The target was an acyl carrier protein from Hymenobacter.

Target sequence: METAQAVLAFIQEATGTQDLPLTPATSFEEDLGVTGDDAVRLLQDLAARYHVDLAHLRWDKYFHPEPSLGVRYRAVAPFTVGDILRAVEHGGFGPAHS

Starting antibody Fv, numbered sequentially along each chain: VH: EVQLVESGGGLVQPGGSLRLSCAASGFTISSYVMHWVRQAPGKGLEWVASIRPSSGSTSYADSVKGRFTISADTSKNTAYLQMNSLRAEDTAVYYCARSNRGPYMSSSGRRPFDYWGQGTLVTVSS VL: DIQMTQSPSSLSASVGDRVTITCRASQSIGNLLAWYQQKPGKAPKLLIYSASRLKSGVPSRFSGSRSGTDFTLTISSLQPEDFATYYCQQYYRGYPPTFGQGTKVEIK

Predicted complex (target, then binder):
């Protein structure tokens, strides 16, 4: 529980969203604007801090690449604060996230 | 009290140059993203440029790329817009604004513009 | 670039009326949309961010909502001080910030 509160505070500080209440449904891309290299950097730092194995995470399923001229992007699956809280609780992502 | 005060506007001939300043108080600009937004007389708002003073990372609207340079001096807590090769269509009130940022985010983690200055008028007229 | 199409361009309404302004994004922007109020001769002022969250100090008669790429600003009971021009703005991902064209609200 205290770990969950610490993870939420880390995400708010990392994204500059201290004024935005986070819920398990909060989407990294649609609510926090976290995509591309920012997603990689944020999640790698979070994983190191909270001992989360990222090996099974399909990045292209959840995060668009950096925007480029003339590129059309497919829809991605939601990646949420709830997904991170569960990953912290379990130490990683299961094959279902692949 | 968060305040942004723009200065340096005025009348200039086409092809001329001006440098705008945005003096910030009540916060440290190195902890934020600073923006210039302009509004031509009777028209809407157009984003011009942004800078993250902590890294020096910048971005520009296509309409000003190559002519305008945004910069910051963190020791003076001031952002600047150097405008060169000015054109009649650059005539506008220029606003300085800020947005929050996370220390882990690059330019893609932008937030709304929560505080604005009162603007400085630039008139480009022959 | 992401285009923001705002409507109507202007409207006139009486004190106490419900006023609705809409803004449509040319692609998905999630909830990363702000609404600004600008009174004549003044700088824009942030009203709403994250599509529906009121900035501190903004009267509760203002609200924002999202349906897909359509966003709505509502003033539930128009007051004389609400005479202004309203702008939407997206701040999605690494796209350049873009504004709607504005909606001028006139009190009759």
């Amino acid at each position: 529980m205290e770990t969950a509160q610490a993870v939420l505070a880390f995400i708010q500080e990392a994204t500059g969203t201290q004024d935005l209440p986070l819920t398990p449904a909060t989407s990294f891309e649609e609510d926090l604007g976290v995509t591309g290299d920012d997603a990689v950097r944020l999640l790698q730092d979070l994983a190191a801090r909270y001992h989360v194995d990222l090996a099974h995470l399909r990045w292209d399923k959840y995060f668009h690449p950096e925007p480029s001229l003339g590129v059309r992007y497919r829809a991605v699956a939601p990646f949420t604060v709830g997904d991170i809280l569960r990953a912290v609780e379990h130490g990683g992502f299961g094959p279902a996230h692949s | 009290e968060v305040q942004l005060v723009e200065s340096g506007g005025g009348l200039v001939q086409p092809g001329g140059s001006l440098r705008l300043s945005c003096a910030a108080s009540g916060f440290t600009i190195s902890s934020y993203v600073m923006h210039w937004v302009r509004q031509a007389p009777g028209k809407g708002l157009e984003w011009v440029a942004s800078i993250r003073p902590s890294s020096g990372s910048t971005s520009y609207a296509d309409s000003v790329k190559g002519r305008f340079t945004i910069s910051a001096d963190t020791s003076k807590n001031t952002a600047y817009l150097q405008m060169n090769s000015l054109r009649a269509e650059d005539t506008a009130v220029y606003y300085c604004a800020r947005s929050n940022r996370g220390p882990y985010m690059s330019s893609s983690g932008r937030r709304p513009f929560d505080y604005w200055g009162q603007g400085t008028l630039v008139t480009v007229s022959s | 670039d992401i285009q923001m199409t705002q409507s109507p361009s202007s409207l006139s309404a009486s004190v106490g009326d419900r006023v609705t302004i809409t803004c449509r994004a040319s692609q998905s922007i999630g909830n990363l949309l702000a609404w600004y109020q600008q009174k004549p001769g003044k700088a824009p002022k942030l009203l709403i961010y994250s599509a529906s969250r009121l900035k501190s100090g903004v009267p509760s008669r203002f609200s924002g909502s999202r349906s897909g790429t359509d966003f709505t600003l509502t003033i539930s009971s128009l007051q004389p001080e609400d005479f202004a021009t309203y702008y939407c703005q997206q701040y999605y991902r690494g796209y350049p910030p873009t504004f709607g064209q504005g909606t001028k609200v006139e009190i009759k």

All structures and binding effects described here were computed, and would need experiments to confirm them.

The first variant combined heavy Tyr104 to His, heavy Ser108 to His and light Leu32 to Ile, and was predicted to bind less strongly than its parent, the starting design. Heavy Tyr104 had rested against target Phe10, Ala14, Leu42 and Asp45. Histidine kept most of these contacts and added hydrogen bonds, but no longer reached Phe10. Heavy His108 found no steady partner, and light Ile32 packed much as leucine had. The smaller, more polar ring may have suited this largely hydrophobic patch less well, although it was not tested alone.

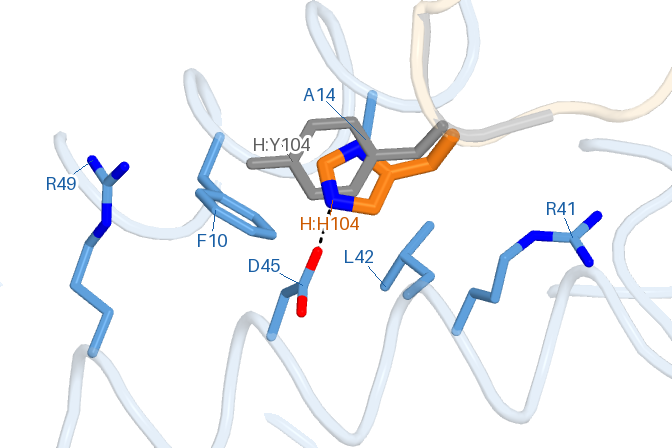
Heavy Tyr104 to His near target Phe10, Ala14, Leu42 and Asp45, with the old side chain in gray, the new one in orange and target residues in blue. Throughout, dashed lines are the polar contacts of just the one model drawn; the discussion ignores those that don't recur across predictions.

Changing heavy Ser106 to Trp, heavy Ser108 to Arg and light Leu32 to His hurt predicted binding badly. In the parent, the backbone of heavy Ser106 hydrogen-bonded to target Asp38, and light Leu32 lay against target Egu30 and Asp31. The variant could not be placed reliably on the target, so crowding by the larger side chains was only a possible explanation.

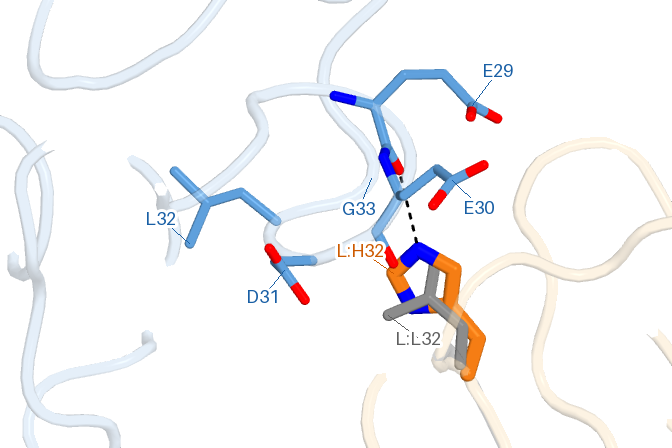
Light Leu32 to His beside target Glu30, Asp31 and Gly33.

For heavy Ser106 to Gly with light Asn31 to Leu, the predicted outcome was a large loss of affinity. Light Asn31 had formed a backbone hydrogen bond with target Glu30 and a side-chain one with Asp31. Leucine could not supply the latter, and glycine may have loosened the heavy CDR3 loop, but no dependable structure emerged to check either idea.

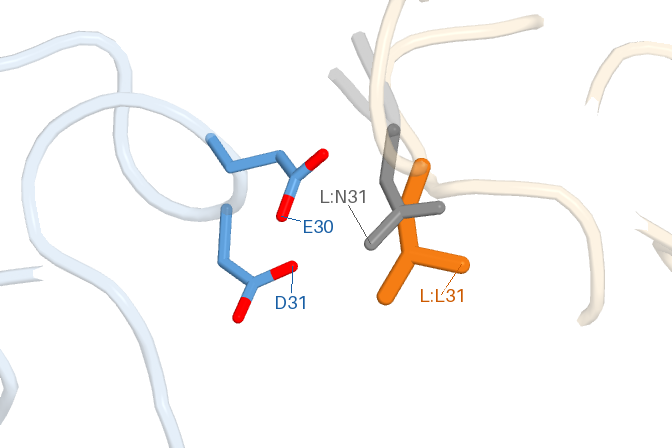
Light Asn31 to Leu beside target Glu30 and Asp31.

Light Arg93 to Phe left the modelled hold on the target far looser than the parent's. The arginine had formed a salt bridge with target Glu29, leaned on Thr35, and hydrogen-bonded to His64 and the backbone of Pro65. With phenylalanine the binding mode became uncertain, suggesting that this particular parent depended on those polar links.

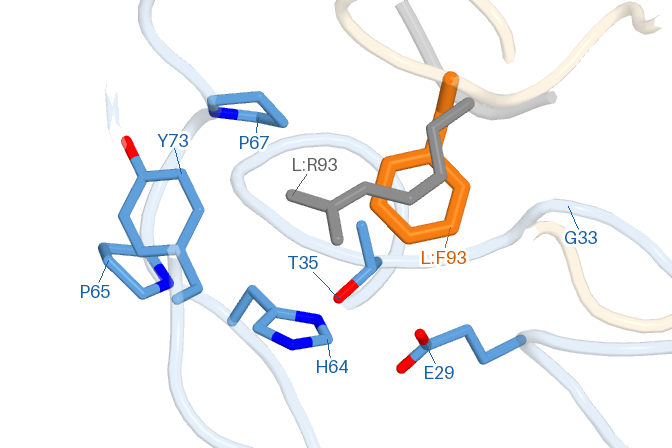
Light Arg93 to Phe among target Glu29, Thr35, His64 and Pro65.

As a variant of the same parent, light Leu32 to Gly was predicted to be a weaker binder. Leucine had covered target Glu30 and Asp31, whereas glycine only grazed Glu30. The salt bridge from light Arg93 to target Glu29 also disappeared, so removing one side chain seemed to cost both its own packing and a neighbor's contact.

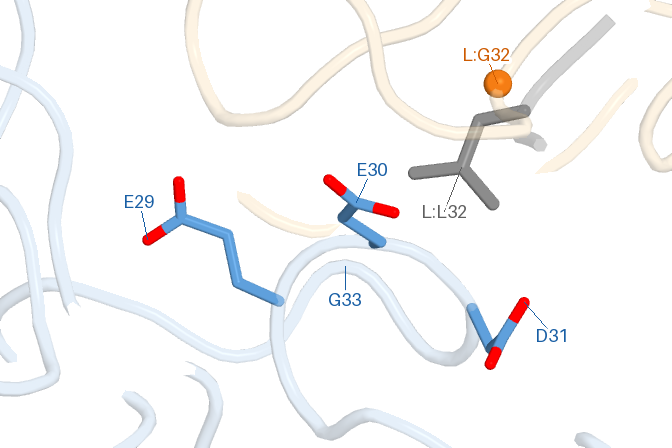
Light Leu32 to Gly near target Glu29, Glu30 and Asp31.

Heavy Pro103 to Lys appeared beneficial to computed binding. Proline had simply rested on target Ala14. Lysine packed against Glu13 and made backbone-to-backbone hydrogen bonds with Glu13 and Ala14. Proline lacks an amide hydrogen and restricts the backbone, so freeing the main chain plausibly mattered more than adding a charge. The gain came despite the nearby positive charge of target Arg49 and the loss of two polar links to target Asp19. This variant became the parent.

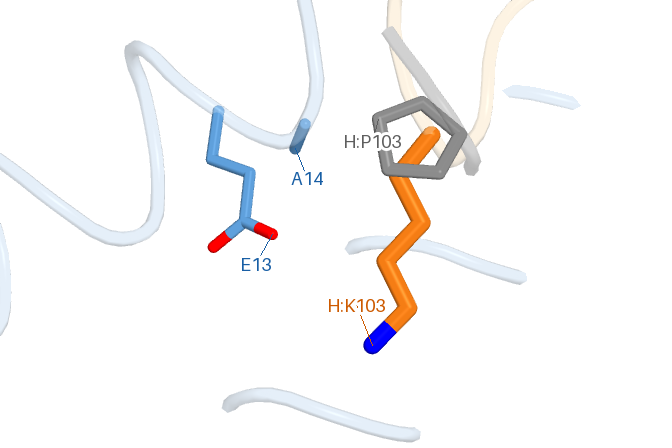
Heavy Pro103 to Lys beside target Glu13 and Ala14.

The variant carrying light Gly30 to Ala, light Tyr49 to Asn and light Tyr92 to Asp was expected to bind less strongly than the new parent. Light Tyr49 had lain against target Asp19 and hydrogen-bonded to its backbone, which the shorter asparagine failed to do. Light Asp92 traded a hydrogen bond with target Glu29 for a salt bridge with Arg72, and light Arg93 lost its own bridge to Glu29. These losses apparently outweighed the additions, which included light Ala30 settling on target Glu30.

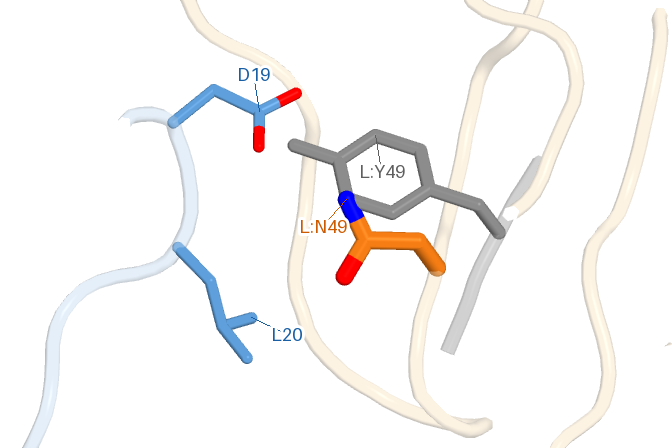
Light Tyr49 to Asn beside target Asp19 and Leu20.

Together, light Ser50 to Phe and light Arg93 to Tyr greatly hurt predicted binding. Both rings found partners, the first in target Thr17 and Leu20 and the second in Thr35, His64 and Pro67. However, the salt bridge to target Glu29 was gone, and heavy CDR3 lost contacts with target Phe10, Glu13 and Gly16. The extra local packing may have come at the expense of the fit elsewhere.

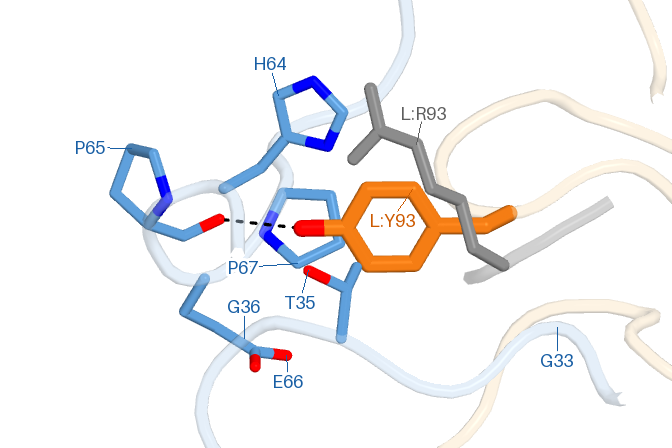
Light Arg93 to Tyr among target Thr35, His64 and Pro67.

For light Leu32 to Ile, light Tyr49 to His and light Tyr95 to Glu, the prediction was essentially unchanged affinity. Isoleucine preserved the packing on target Asp31, and histidine reproduced the tyrosine's contacts with target Asp19. Light Glu95 let go of target Pro67, perhaps offset by heavy Arg111 regaining its links to target Gly16 and Asp19. The parent was retained.

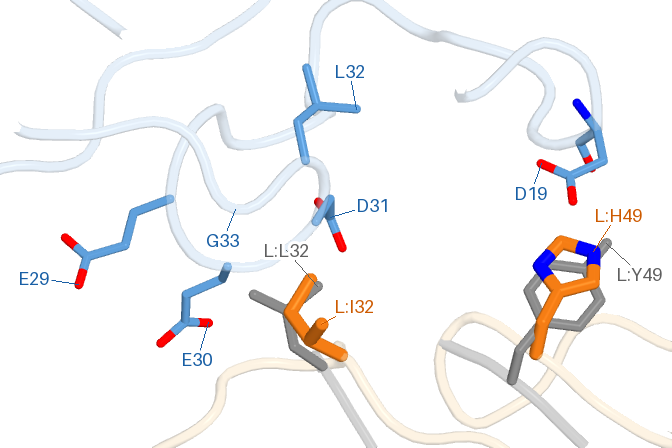
Light Leu32 to Ile and light Tyr49 to His, with target Asp19, Glu30 and Asp31.

Heavy Ser106 to Thr, light Leu32 to Tyr and light Tyr95 to Phe left the computed grip on the target much looser. The original residues had touched target Asp38, Asp31 and Pro67, respectively. Tyrosine might have been too bulky at light position 32, but without a trustworthy model of the complex the cause remained open.

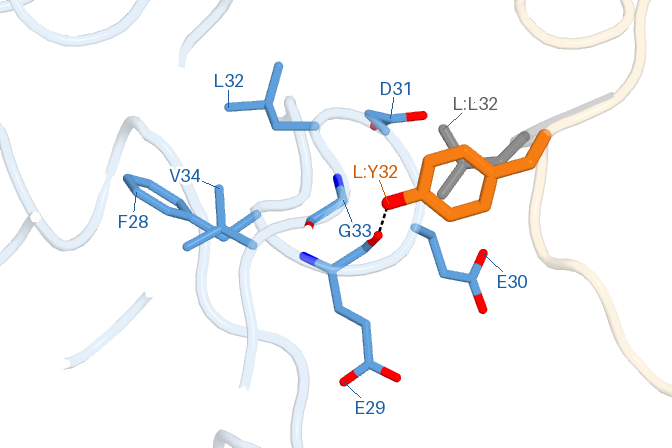
Light Leu32 to Tyr alongside the target stretch from Phe28 to Val34.

With heavy Asn100 to Arg and heavy Ser106 to Arg, the antibody was predicted to be a stronger binder than its parent. Heavy Arg100 gave up a hydrogen bond to the backbone of target Gly16 but reached Asp19 for a salt bridge, and heavy Arg111 bridged to the same aspartate. Heavy Arg106 kept the backbone hydrogen bond to target Asp38 and lay against Arg41 despite their like charges. Better charge pairing at Asp19 was a plausible reason, though neither mutation was tested separately. Both were carried forward.

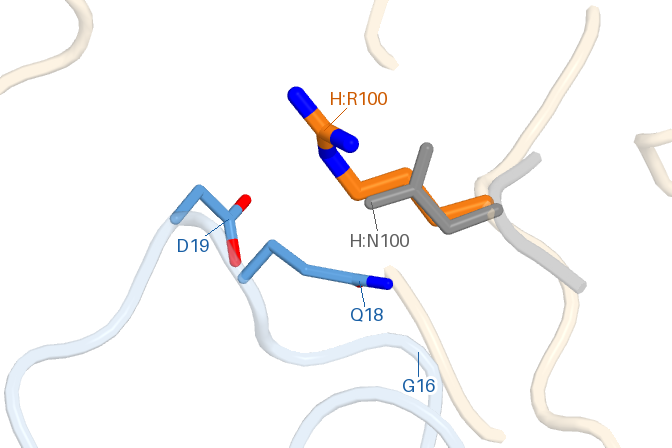
Heavy Asn100 to Arg near target Gly16, Gln18 and Asp19.

Light Arg93 to Phe, tried again on this parent, appeared inconsequential for predicted binding. The ring gave up the salt bridge to target Glu29 but still packed against Glu29, Thr35 and His64, and added Gly33 and Pro67. Heavy Ser107 gained hydrogen bonds to target Asp38 and Glu66, while heavy Arg100 and light Tyr95 lost some packing. The heavy-chain mutations acquired since the earlier attempt had seemingly made light Arg93 dispensable. The mutation was not kept.

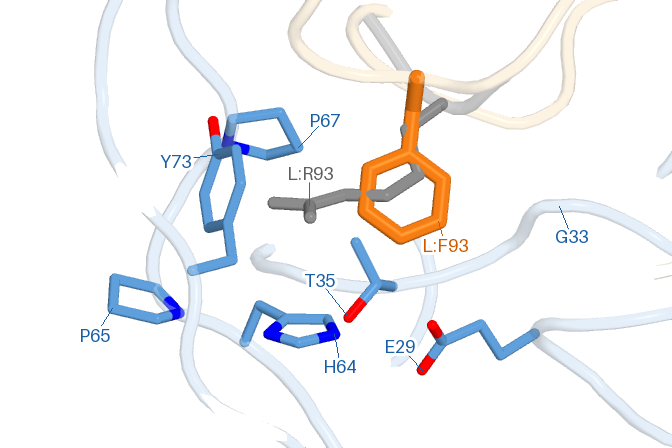
Light Arg93 to Phe among target Glu29, Gly33, Thr35, His64 and Pro67.

The variant with light Arg53 to Tyr and light Pro97 to Ile was computed to bind about as strongly as the parent. Tyrosine lay against target Leu20 and Pro21 just as arginine had, suggesting that this contact needed no charge. Light position 97 made no lasting contact with the target in either form. The parent stayed as it was.

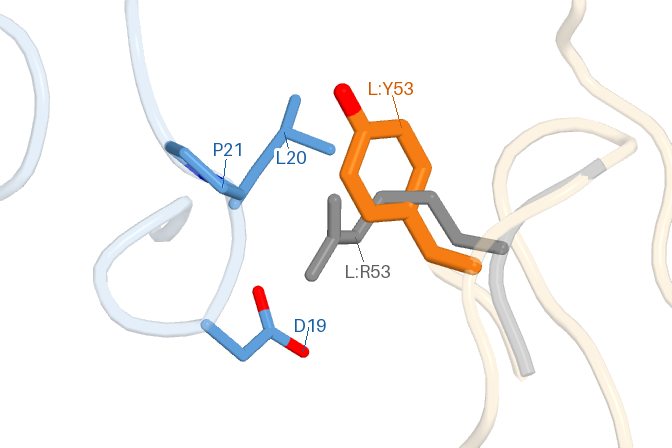
Light Arg53 to Tyr beside target Asp19, Leu20 and Pro21.

Mutating heavy Arg111 to Met, light Asn31 to Asp and light Tyr49 to Ile severely hurt modelled binding. No reliable arrangement of the complex was found, leaving only the parent's contacts as clues. Heavy Arg111 and light Tyr49 had both held target Asp19 through polar groups that their replacements lacked. Light Asp31 would also have brought a negative charge up to the target's acidic Glu30 and Asp31.

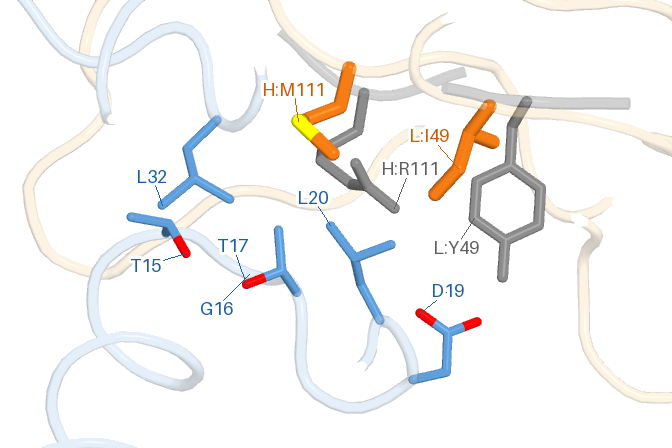
Heavy Arg111 to Met and light Tyr49 to Ile near target Gly16, Thr17, Asp19 and Leu20.

For heavy Gly102 to Asn, heavy Met105 to His and light Gly94 to Tyr, the predicted result was a loss of affinity. Heavy Asn102 touched target Thr15, and light Tyr94 gained hydrogen bonds to target Thr35 and Glu66. Yet histidine lost the methionine's packing on target Thr15 and Val34, and heavy Tyr104 slipped off target Phe10. The new polar contacts may have been poor compensation for that hydrophobic packing.

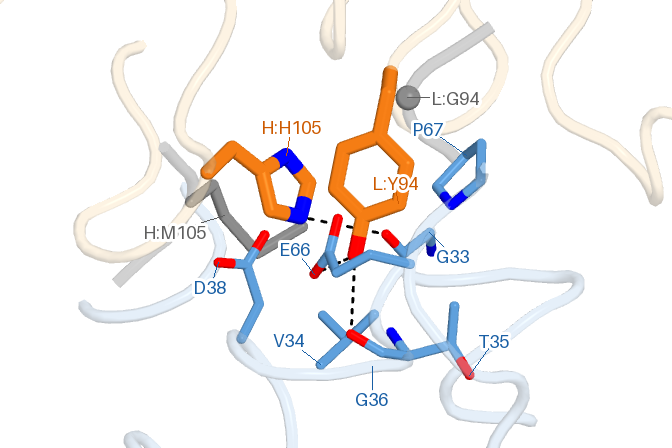
Heavy Met105 to His and light Gly94 to Tyr, with target Val34, Thr35, Asp38 and Glu66.

Light Ser28 to Ala, light Arg93 to Phe and light Tyr95 to Ser left the predicted hold on the target tighter. Light Phe93 made the same contacts as when it had been introduced alone into this parent, and now also reached target Tyr73. Light Ser95 withdrew from target Pro67, and light Ala28 had no stable contact. Because the phenylalanine alone had been neutral, the gain seemed to require at least one companion mutation. Possibly the smaller residue at light position 95 gave the ring room to settle. All three were kept.

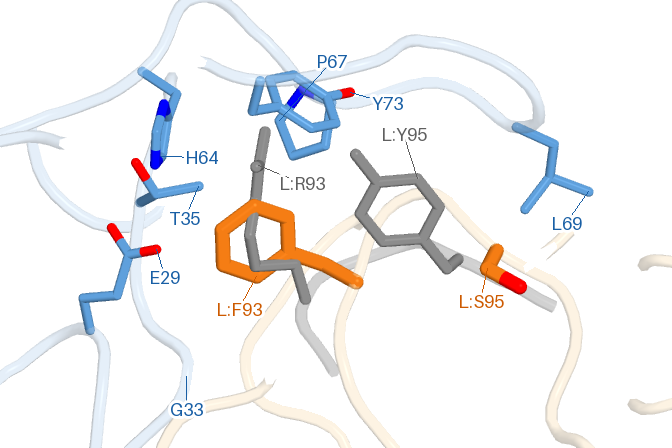
Light Arg93 to Phe and light Tyr95 to Ser among target His64, Pro67, Leu69 and Tyr73.

That last variant was the best design overall, and was predicted to bind far better than the start. It carried heavy Asn100 to Arg, Pro103 to Lys and Ser106 to Arg, together with light Ser28 to Ala, Arg93 to Phe and Tyr95 to Ser.

Final sequence: VH: EVQLVESGGGLVQPGGSLRLSCAASGFTISSYVMHWVRQAPGKGLEWVASIRPSSGSTSYADSVKGRFTISADTSKNTAYLQMNSLRAEDTAVYYCARSRRGKYMRSSGRRPFDYWGQGTLVTVSS VL: DIQMTQSPSSLSASVGDRVTITCRASQAIGNLLAWYQQKPGKAPKLLIYSASRLKSGVPSRFSGSRSGTDFTLTISSLQPEDFATYYCQQYYFGSPPTFGQGTKVEIK

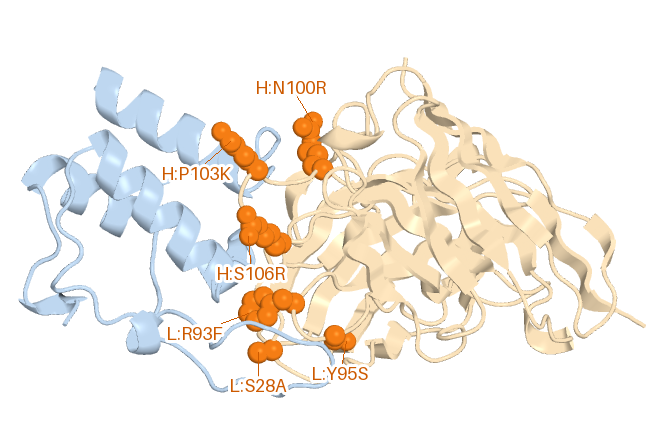
The whole final complex, with the target in pale blue, the binder in pale orange and the side chains that differ from the start as orange spheres.

Overall, the predictions favored an interface carried largely by heavy CDR3. They preferred a large aromatic at heavy 104 against target Phe10, Ala14 and Leu42, and a flexible hydrophobic side chain at heavy 105 against Thr15 and Val34. Heavy 103 did better with lysine, whose backbone could bond to the target helix, while heavy 106 to 108 hydrogen-bonded to target Asp38. Around target Asp19, the favored set was arginine at heavy 100 and 111, with a hydrogen-bonding ring, tyrosine or histidine, at light 49.

Along the target's acidic Glu29 to Asp31, the predictions favored neutral hydrogen-bond donors at light 31 and 92 and a medium aliphatic side chain at light 32, with light Arg66 supplying a salt bridge. Light 93 did best as arginine in the early parents, and as phenylalanine only once heavy CDR3 had been changed and light Ala28 and Ser95 accompanied it.

The predictions argued against glycine at light 32 and, less certainly because these mutations came in groups, against rings at that position, stripping the polar partners from target Asp19, or replacing heavy Tyr104 or Met105 with histidine. New contacts did not pay when they came with the loss of packing on target Phe10.